User: A binder for this site on the bacterial transcriptional regulator MraZ must cover hydrophobic side chains spread over helices, strands and loops, while accommodating the charged residues among them. How does the starting minibinder approach that?

Target: MYLVQSGKKWDNISFELDQADMLIGRSDSKIDEKNRISFPKKFRKELGDNLIVTQGFEGSLIVISKDQLKLLLEGTEGKPIIDKAARETERFLLGSAEEVKLDDKGRFIIPEHLRKYANLSQEVSCLGIIRYVQIWDKKQWEEHNKELIENIEPITEKLSDDPSRGSGQAK

Starting binder: GKDEEVTEEEIALVLQYIFLNSDAEAFAERMKDPELKKLVKELGDKIFEALEKNPEEAEKALKDLEALLIYLVVNNS

Folding the sequences together gives this model.
């Protein structure tokens, strides 16, 4: 059974996705003179008011709800290597992360150390990735996305080694 | 000092795995594409095994999973 293979480590995650719309797509935004980002309304509705902003991957930022982060970390309990690292990850993440609150116009201040980490200019791209949002400097995202598009077919070929794979291509 | 403490790099790898793999599996399930579902699961299993033994291999596979997920979510919207 699929649950047995990825089992207990994914149960809470599946529950969360079943109950909420997914964050999907790209929305460009700007950072104003007071270092506030206009957080896209479509992502704001899904994430609510209790947001955490922290360092992400490849020089991006992650914006996730506090509740979603808790559920994600709780879903890793009981797995030897993940459970051990998840406690250290929670402490590290909370120590580097900033709680932020949206103002009446859906804006929040991006802390200076996070703006420096992500090398943000005034134009940013917000990417909905299922349960969290990535914030990228817009030019860095466009450069990164070019590389992703150029390399996606080799990635899918590397991961799939099925003799019957030669029919109908992925979309 | 030779400590068996979890390094910041190992913490980052586990965090990336948790966020990326769980979201990729959920996305694949919603798309109802058996080939995508198989690819995501196989990559996730490979990353999980590598987290304990080959941090460099795990990091490389996490980048591949991120590329796959972002491509499908962002460029197909």

Expert: Mostly through helices 1 and 3, with fewer contacts from helix 2. Every structure and effect here comes from computational prediction of the interface, and none is confirmed by experiment. Each variant carries swaps in the binder and is compared with the incumbent, the best design so far.

User: What happens with E8P, I11L and F19I?

Expert: The variant scores far below the starting design. Originally, these helix 1 residues all touch the target: E8 meets its F92, I11 its E88, T89 and F92, and F19 its L69, L72 and Y132. The variant has no reliable placement, so its contacts are unknown. Proline may disturb the helix, but no swap is isolated.

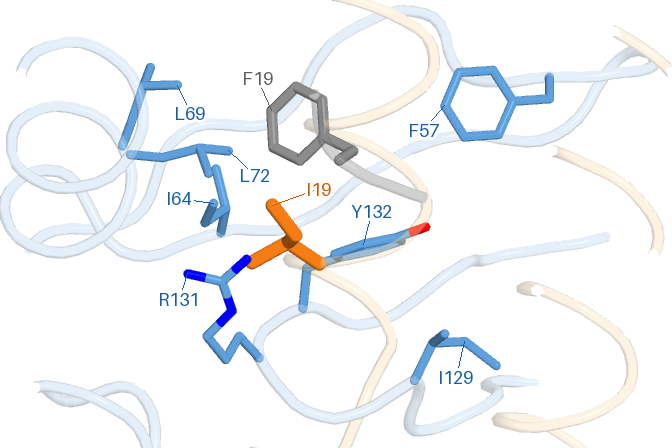
F19I overlaid on the earlier pose near target L69, L72 and Y132, with the old side chain gray, the new one orange and target residues blue. The close-ups each come from a single predicted structure, whose polar contacts are dashed; only those that persist from model to model count as bonds in the text.

User: And F19N, R30L and L43M?

Expert: This also scores far below the incumbent, with no dependable pose. Asparagine puts a polar amide where the binder's F19 meets hydrophobic side chains, a plausible cost. However, the binder also gives up R30, which lies against target M22, and L43 in helix 2.

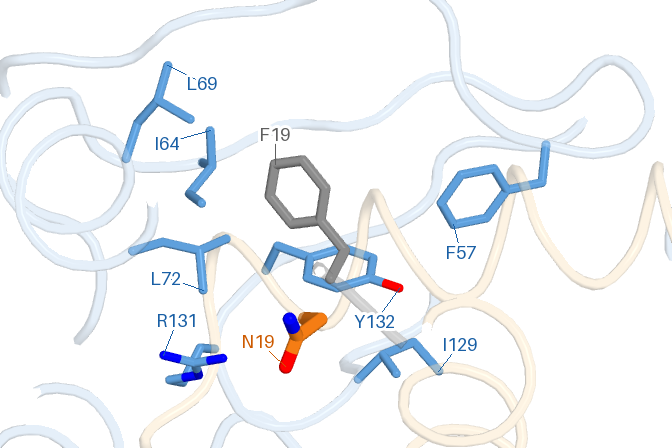
F19N overlaid on the earlier pose near target L69, L72 and Y132.

User: What about L43K alone?

Expert: It scores far below the incumbent and cannot be placed with confidence. Binder L43 has no consistent target contact, so the contacts don't explain this. A charged lysine may disrupt packing between the binder's own helices.

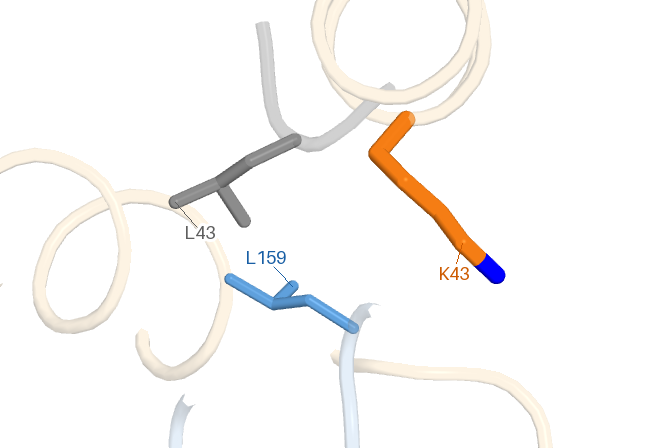
L43K overlaid on the earlier pose, with target L159.

User: And F19I alone?

Expert: That scores below the incumbent, and the pose becomes uncertain. Isoleucine is still hydrophobic, but this shorter, branched side chain probably cannot fill the ring's space among target L69, L72 and Y132. The first variant's larger drop suggests that E8P, I11L or both add a cost.

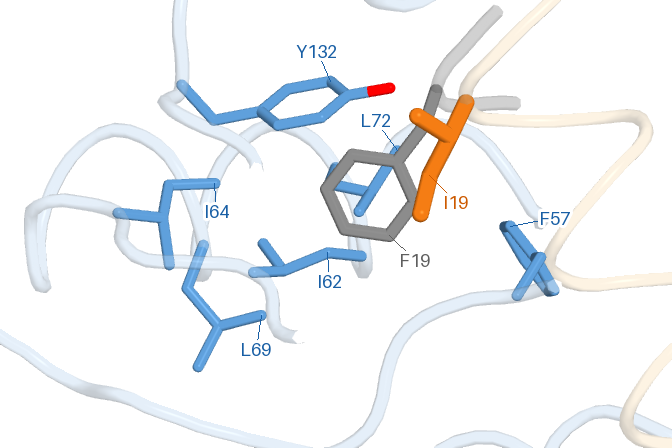
F19I among target F57, I62, I64, L69, L72 and Y132.

User: How do L20T, L43K and K60A fare?

Expert: Together they score far below the incumbent, without a trustworthy pose. Binder L20 originally rests on target F57, while binder L43 and K60 have no regular partner on the target. L43K causes a large drop alone, so this says little about the others.

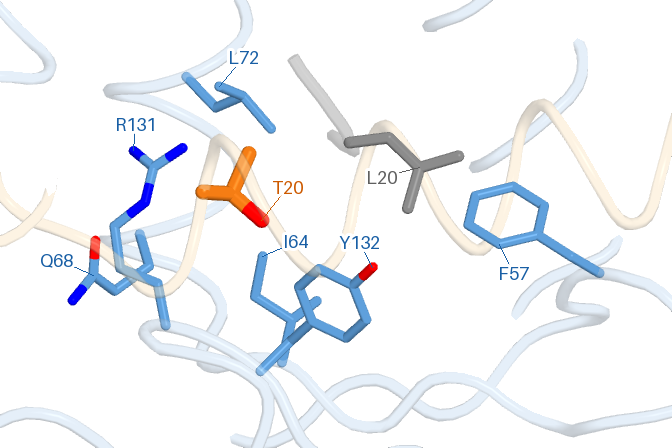
L20T overlaid on the earlier pose near target F57 and Y132.

User: What about I18E, L20I and L69A?

Expert: They score below the incumbent, and the new contacts are unresolved. Binder I18 sits against target L72, T76 and I82, where burying a carboxylate is likely costly. L20I reshapes a side chain touching target F57, and L69A shortens one reaching target I129. Any could contribute.

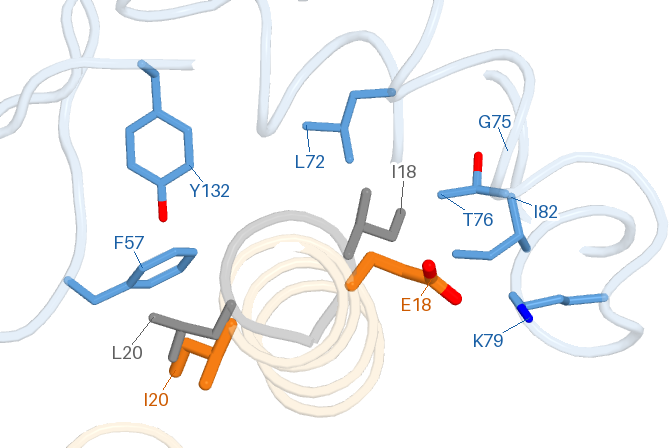
I18E and L20I with target F57, L72, T76 and I82.

User: And K38R, E66Q and L69P?

Expert: This variant scores below the incumbent, which remains the starting design. In helix 3, binder E66 and L69 meet target F57 and I129 respectively, while binder K38 makes no lasting contact. Proline may distort that helix, though no reliable pose shows it.

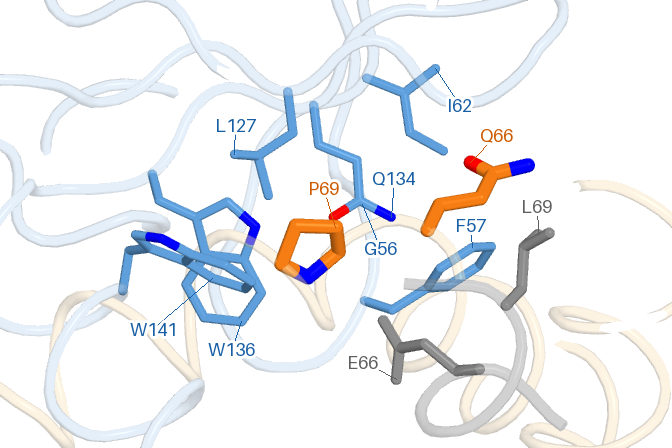
E66Q and L69P overlaid on the earlier pose near target F57, L127 and Q134.

User: What does D23S do?

Expert: It scores far above the incumbent and replaces it. The aspartate in helix 1 lies against target I130, R131 and Y132, forming a salt bridge with the arginine. Serine gives up that bridge, hydrogen bonds to the backbone of target I129 and nestles against I129 and I130. Elsewhere, binder F27 and M31 gain contact with target F15. A small, neutral hydroxyl probably fits this spot better than a carboxylate, which is costly to strip of water.

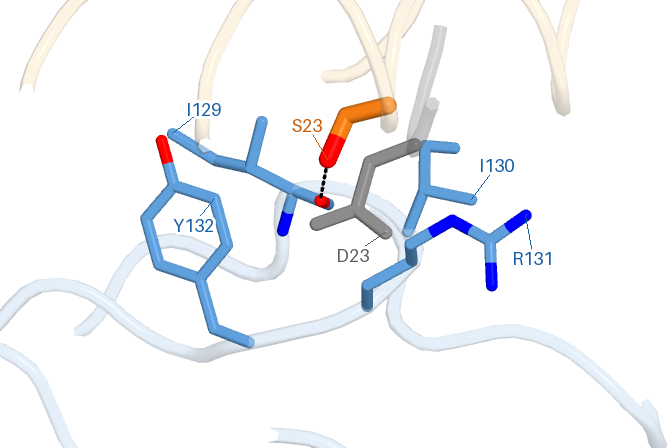
D23S beside target I129, I130, R131 and Y132.

User: With S23 kept, what about L20M, E42R and E52K?

Expert: The result scores far below the incumbent and has no credible placement. Binder E52 touches target I81 and pairs with target K84, so lysine could turn attraction into repulsion. L20M also alters a contact with target F57, while binder E42 has no stable partner at this stage. Their effects are inseparable.

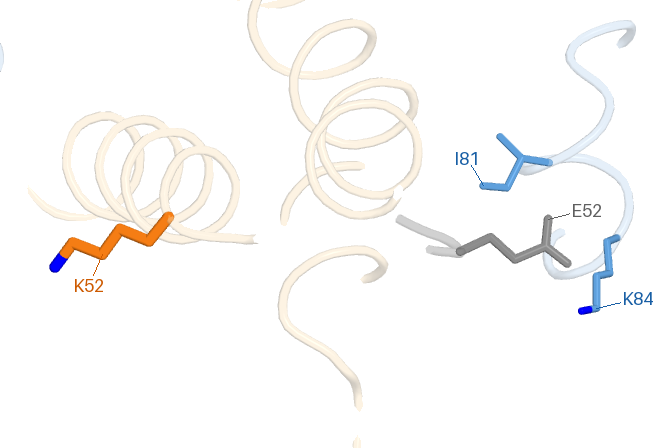
E52K overlaid on the earlier pose near target I81 and K84.

User: How about I11R, A12Y and I47A?

Expert: This scores far above the incumbent, and all three swaps carry forward. Binder A12 makes no consistent contact, whereas tyrosine reaches target Q55, G56 and F57 and hydrogen bonds to the G56 backbone. Binder position 11 stays against target E88 and trades target F92 for T89. Position 47 remains off the interface. The surface tyrosine adds is a plausible explanation, but it is not tested alone.

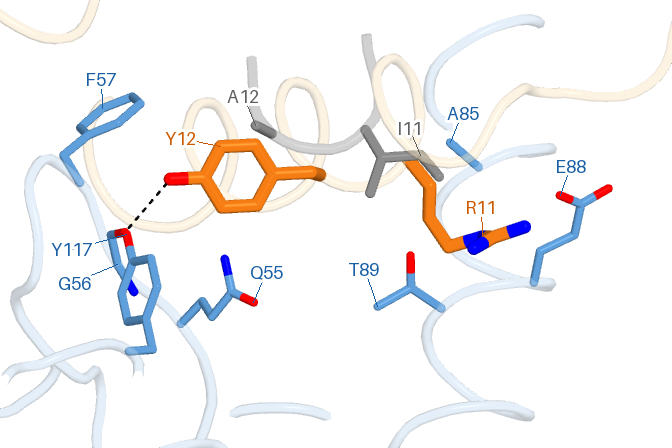
I11R and A12Y with target Q55, G56, F57, E88 and T89.

User: What follows from Y12T, E35M and L62W?

Expert: They score below the new incumbent. Threonine only grazes target F57 and lacks tyrosine's backbone hydrogen bond. Binder W62 loses leucine's contact with that same F57, while M35 still meets target L159. Poorer coverage of the target's ring may explain the drop.

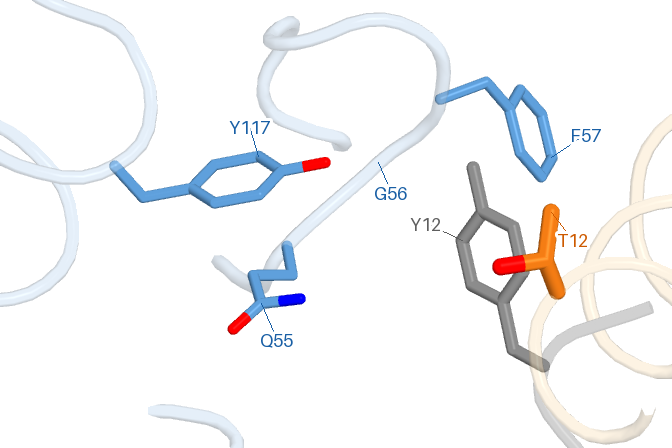
Y12T beside target Q55, G56 and F57.

User: And R11E, F19Y and F27E?

Expert: That combination scores far below the incumbent. Binder Y19 retains phenylalanine's neighbours, including target I62 and I64, but brings a hydroxyl into hydrophobic surroundings. Binder E27 keeps target I130 and loses I13 and L17. Binder E11 hydrogen bonds to target T89, yet puts an acid near target E88. Each is a possible cost.

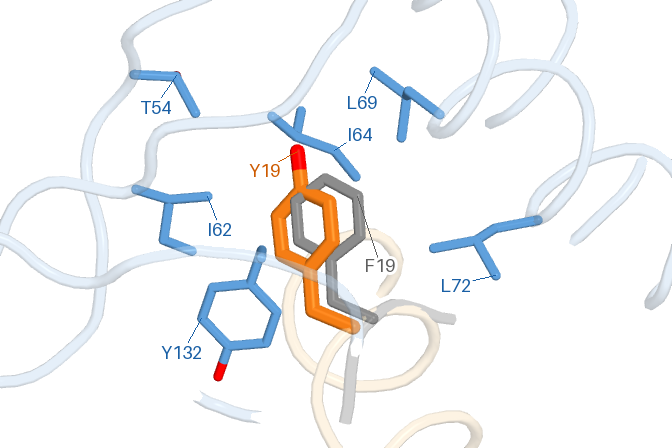
F19Y among target I62, I64, L69, L72 and Y132.

User: What about E35K, E52D and A67S?

Expert: The variant scores about level with the incumbent, which stays. Binder position 35 touches target L159 with either charge. Binder D52 keeps target I81 and adds a salt bridge to target K79, while S67 exchanges packing against target L148 for a hydrogen bond to N151. These new polar contacts bring no evident net gain.

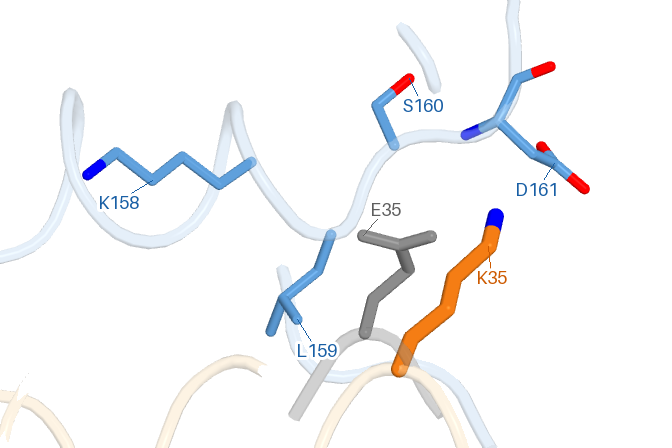
E35K near target K158, L159, S160 and D161.

User: How do Q16M, L20F and E66D fare?

Expert: They score above the incumbent and are all kept. Binder positions 16 and 20 still meet target F57, now through methionine and an aromatic ring, which may cover it better. Binder D66 retains the hydrogen bond to target Q134, but leaves F57 and sits near the like charge of target E58. The set's gain need not mean that every swap helps.

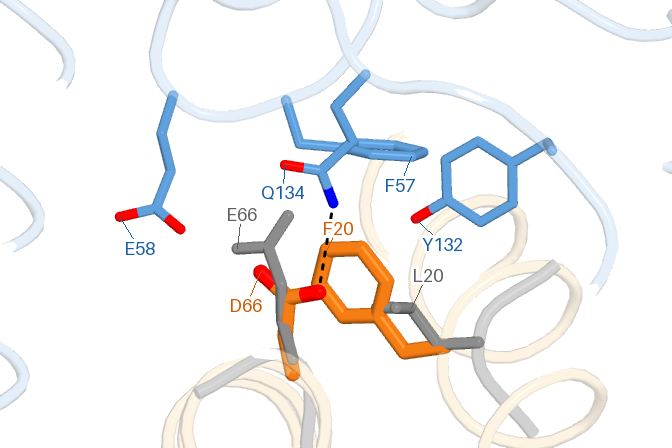
E66D and L20F with target F57, E58, Y132 and Q134.

User: And L36S?

Expert: It scores far below the incumbent. Leucine in helix 2 lies against target W10 and L159, whereas serine only brushes target I13, and the binder shifts. Contacts change as far away as binder Y12, which loses the hydrogen bond it now makes to the backbone of target E58. The leucine probably serves as a hydrophobic anchor.

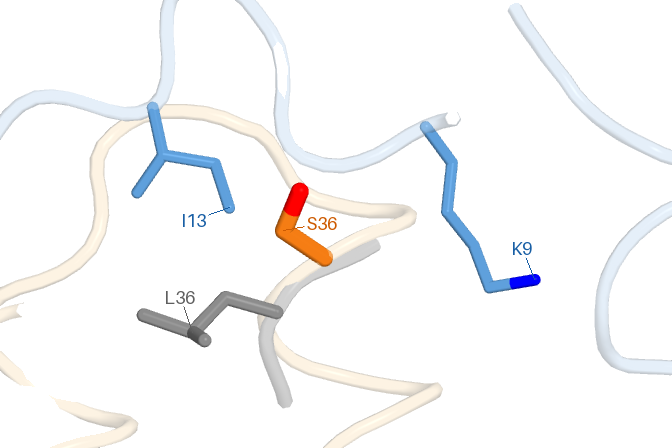
L36S near target K9 and I13, with the old binder overlaid on the new pose.

User: Which design is best overall?

Expert: The one carrying D23S, I11R, A12Y, I47A, Q16M, L20F and E66D. It scores far above the start, and its interface is predicted with confidence.

Final binder: GKDEEVTEEERYLVLMYIFFNSSAEAFAERMKDPELKKLVKELGDKAFEALEKNPEEAEKALKDLDALLIYLVVNNS

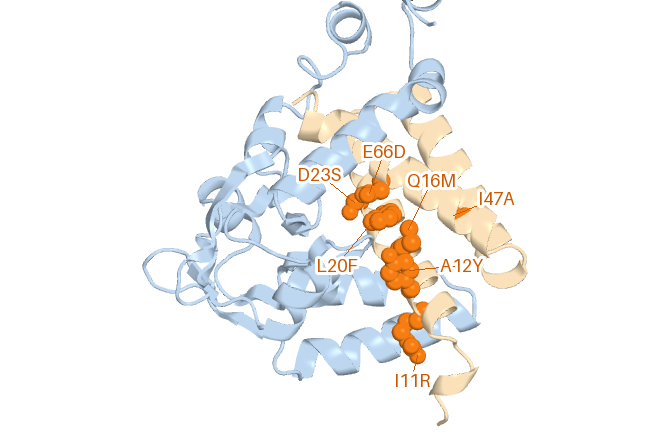
The whole final complex, with the target pale blue, the binder pale orange and side chains that differ from the start as orange spheres.

User: What does this target want from a binder?

Expert: The predictions favor broad hydrophobic coverage. Binder F19 sits among target I62, I64, L69, L72 and Y132, binder L36 meets target W10 and L159, and binder Y12, M16 and F20 gather around target F57. They also favor hydroxyls that reach the target's backbone, from S23 to its I129 and from Y12 to its E58, alongside a salt bridge from R11 to its E88. Single swaps support F19, S23 and L36, while the other choices rest on grouped swaps.

The predictions disfavor isoleucine at binder position 19, aspartate at 23, serine at 36 and lysine at 43, even though that last position lacks a consistent target contact. More tentatively, they argue against prolines in the helices, acids at hydrophobic positions 18 and 27, and a positive charge facing target K84.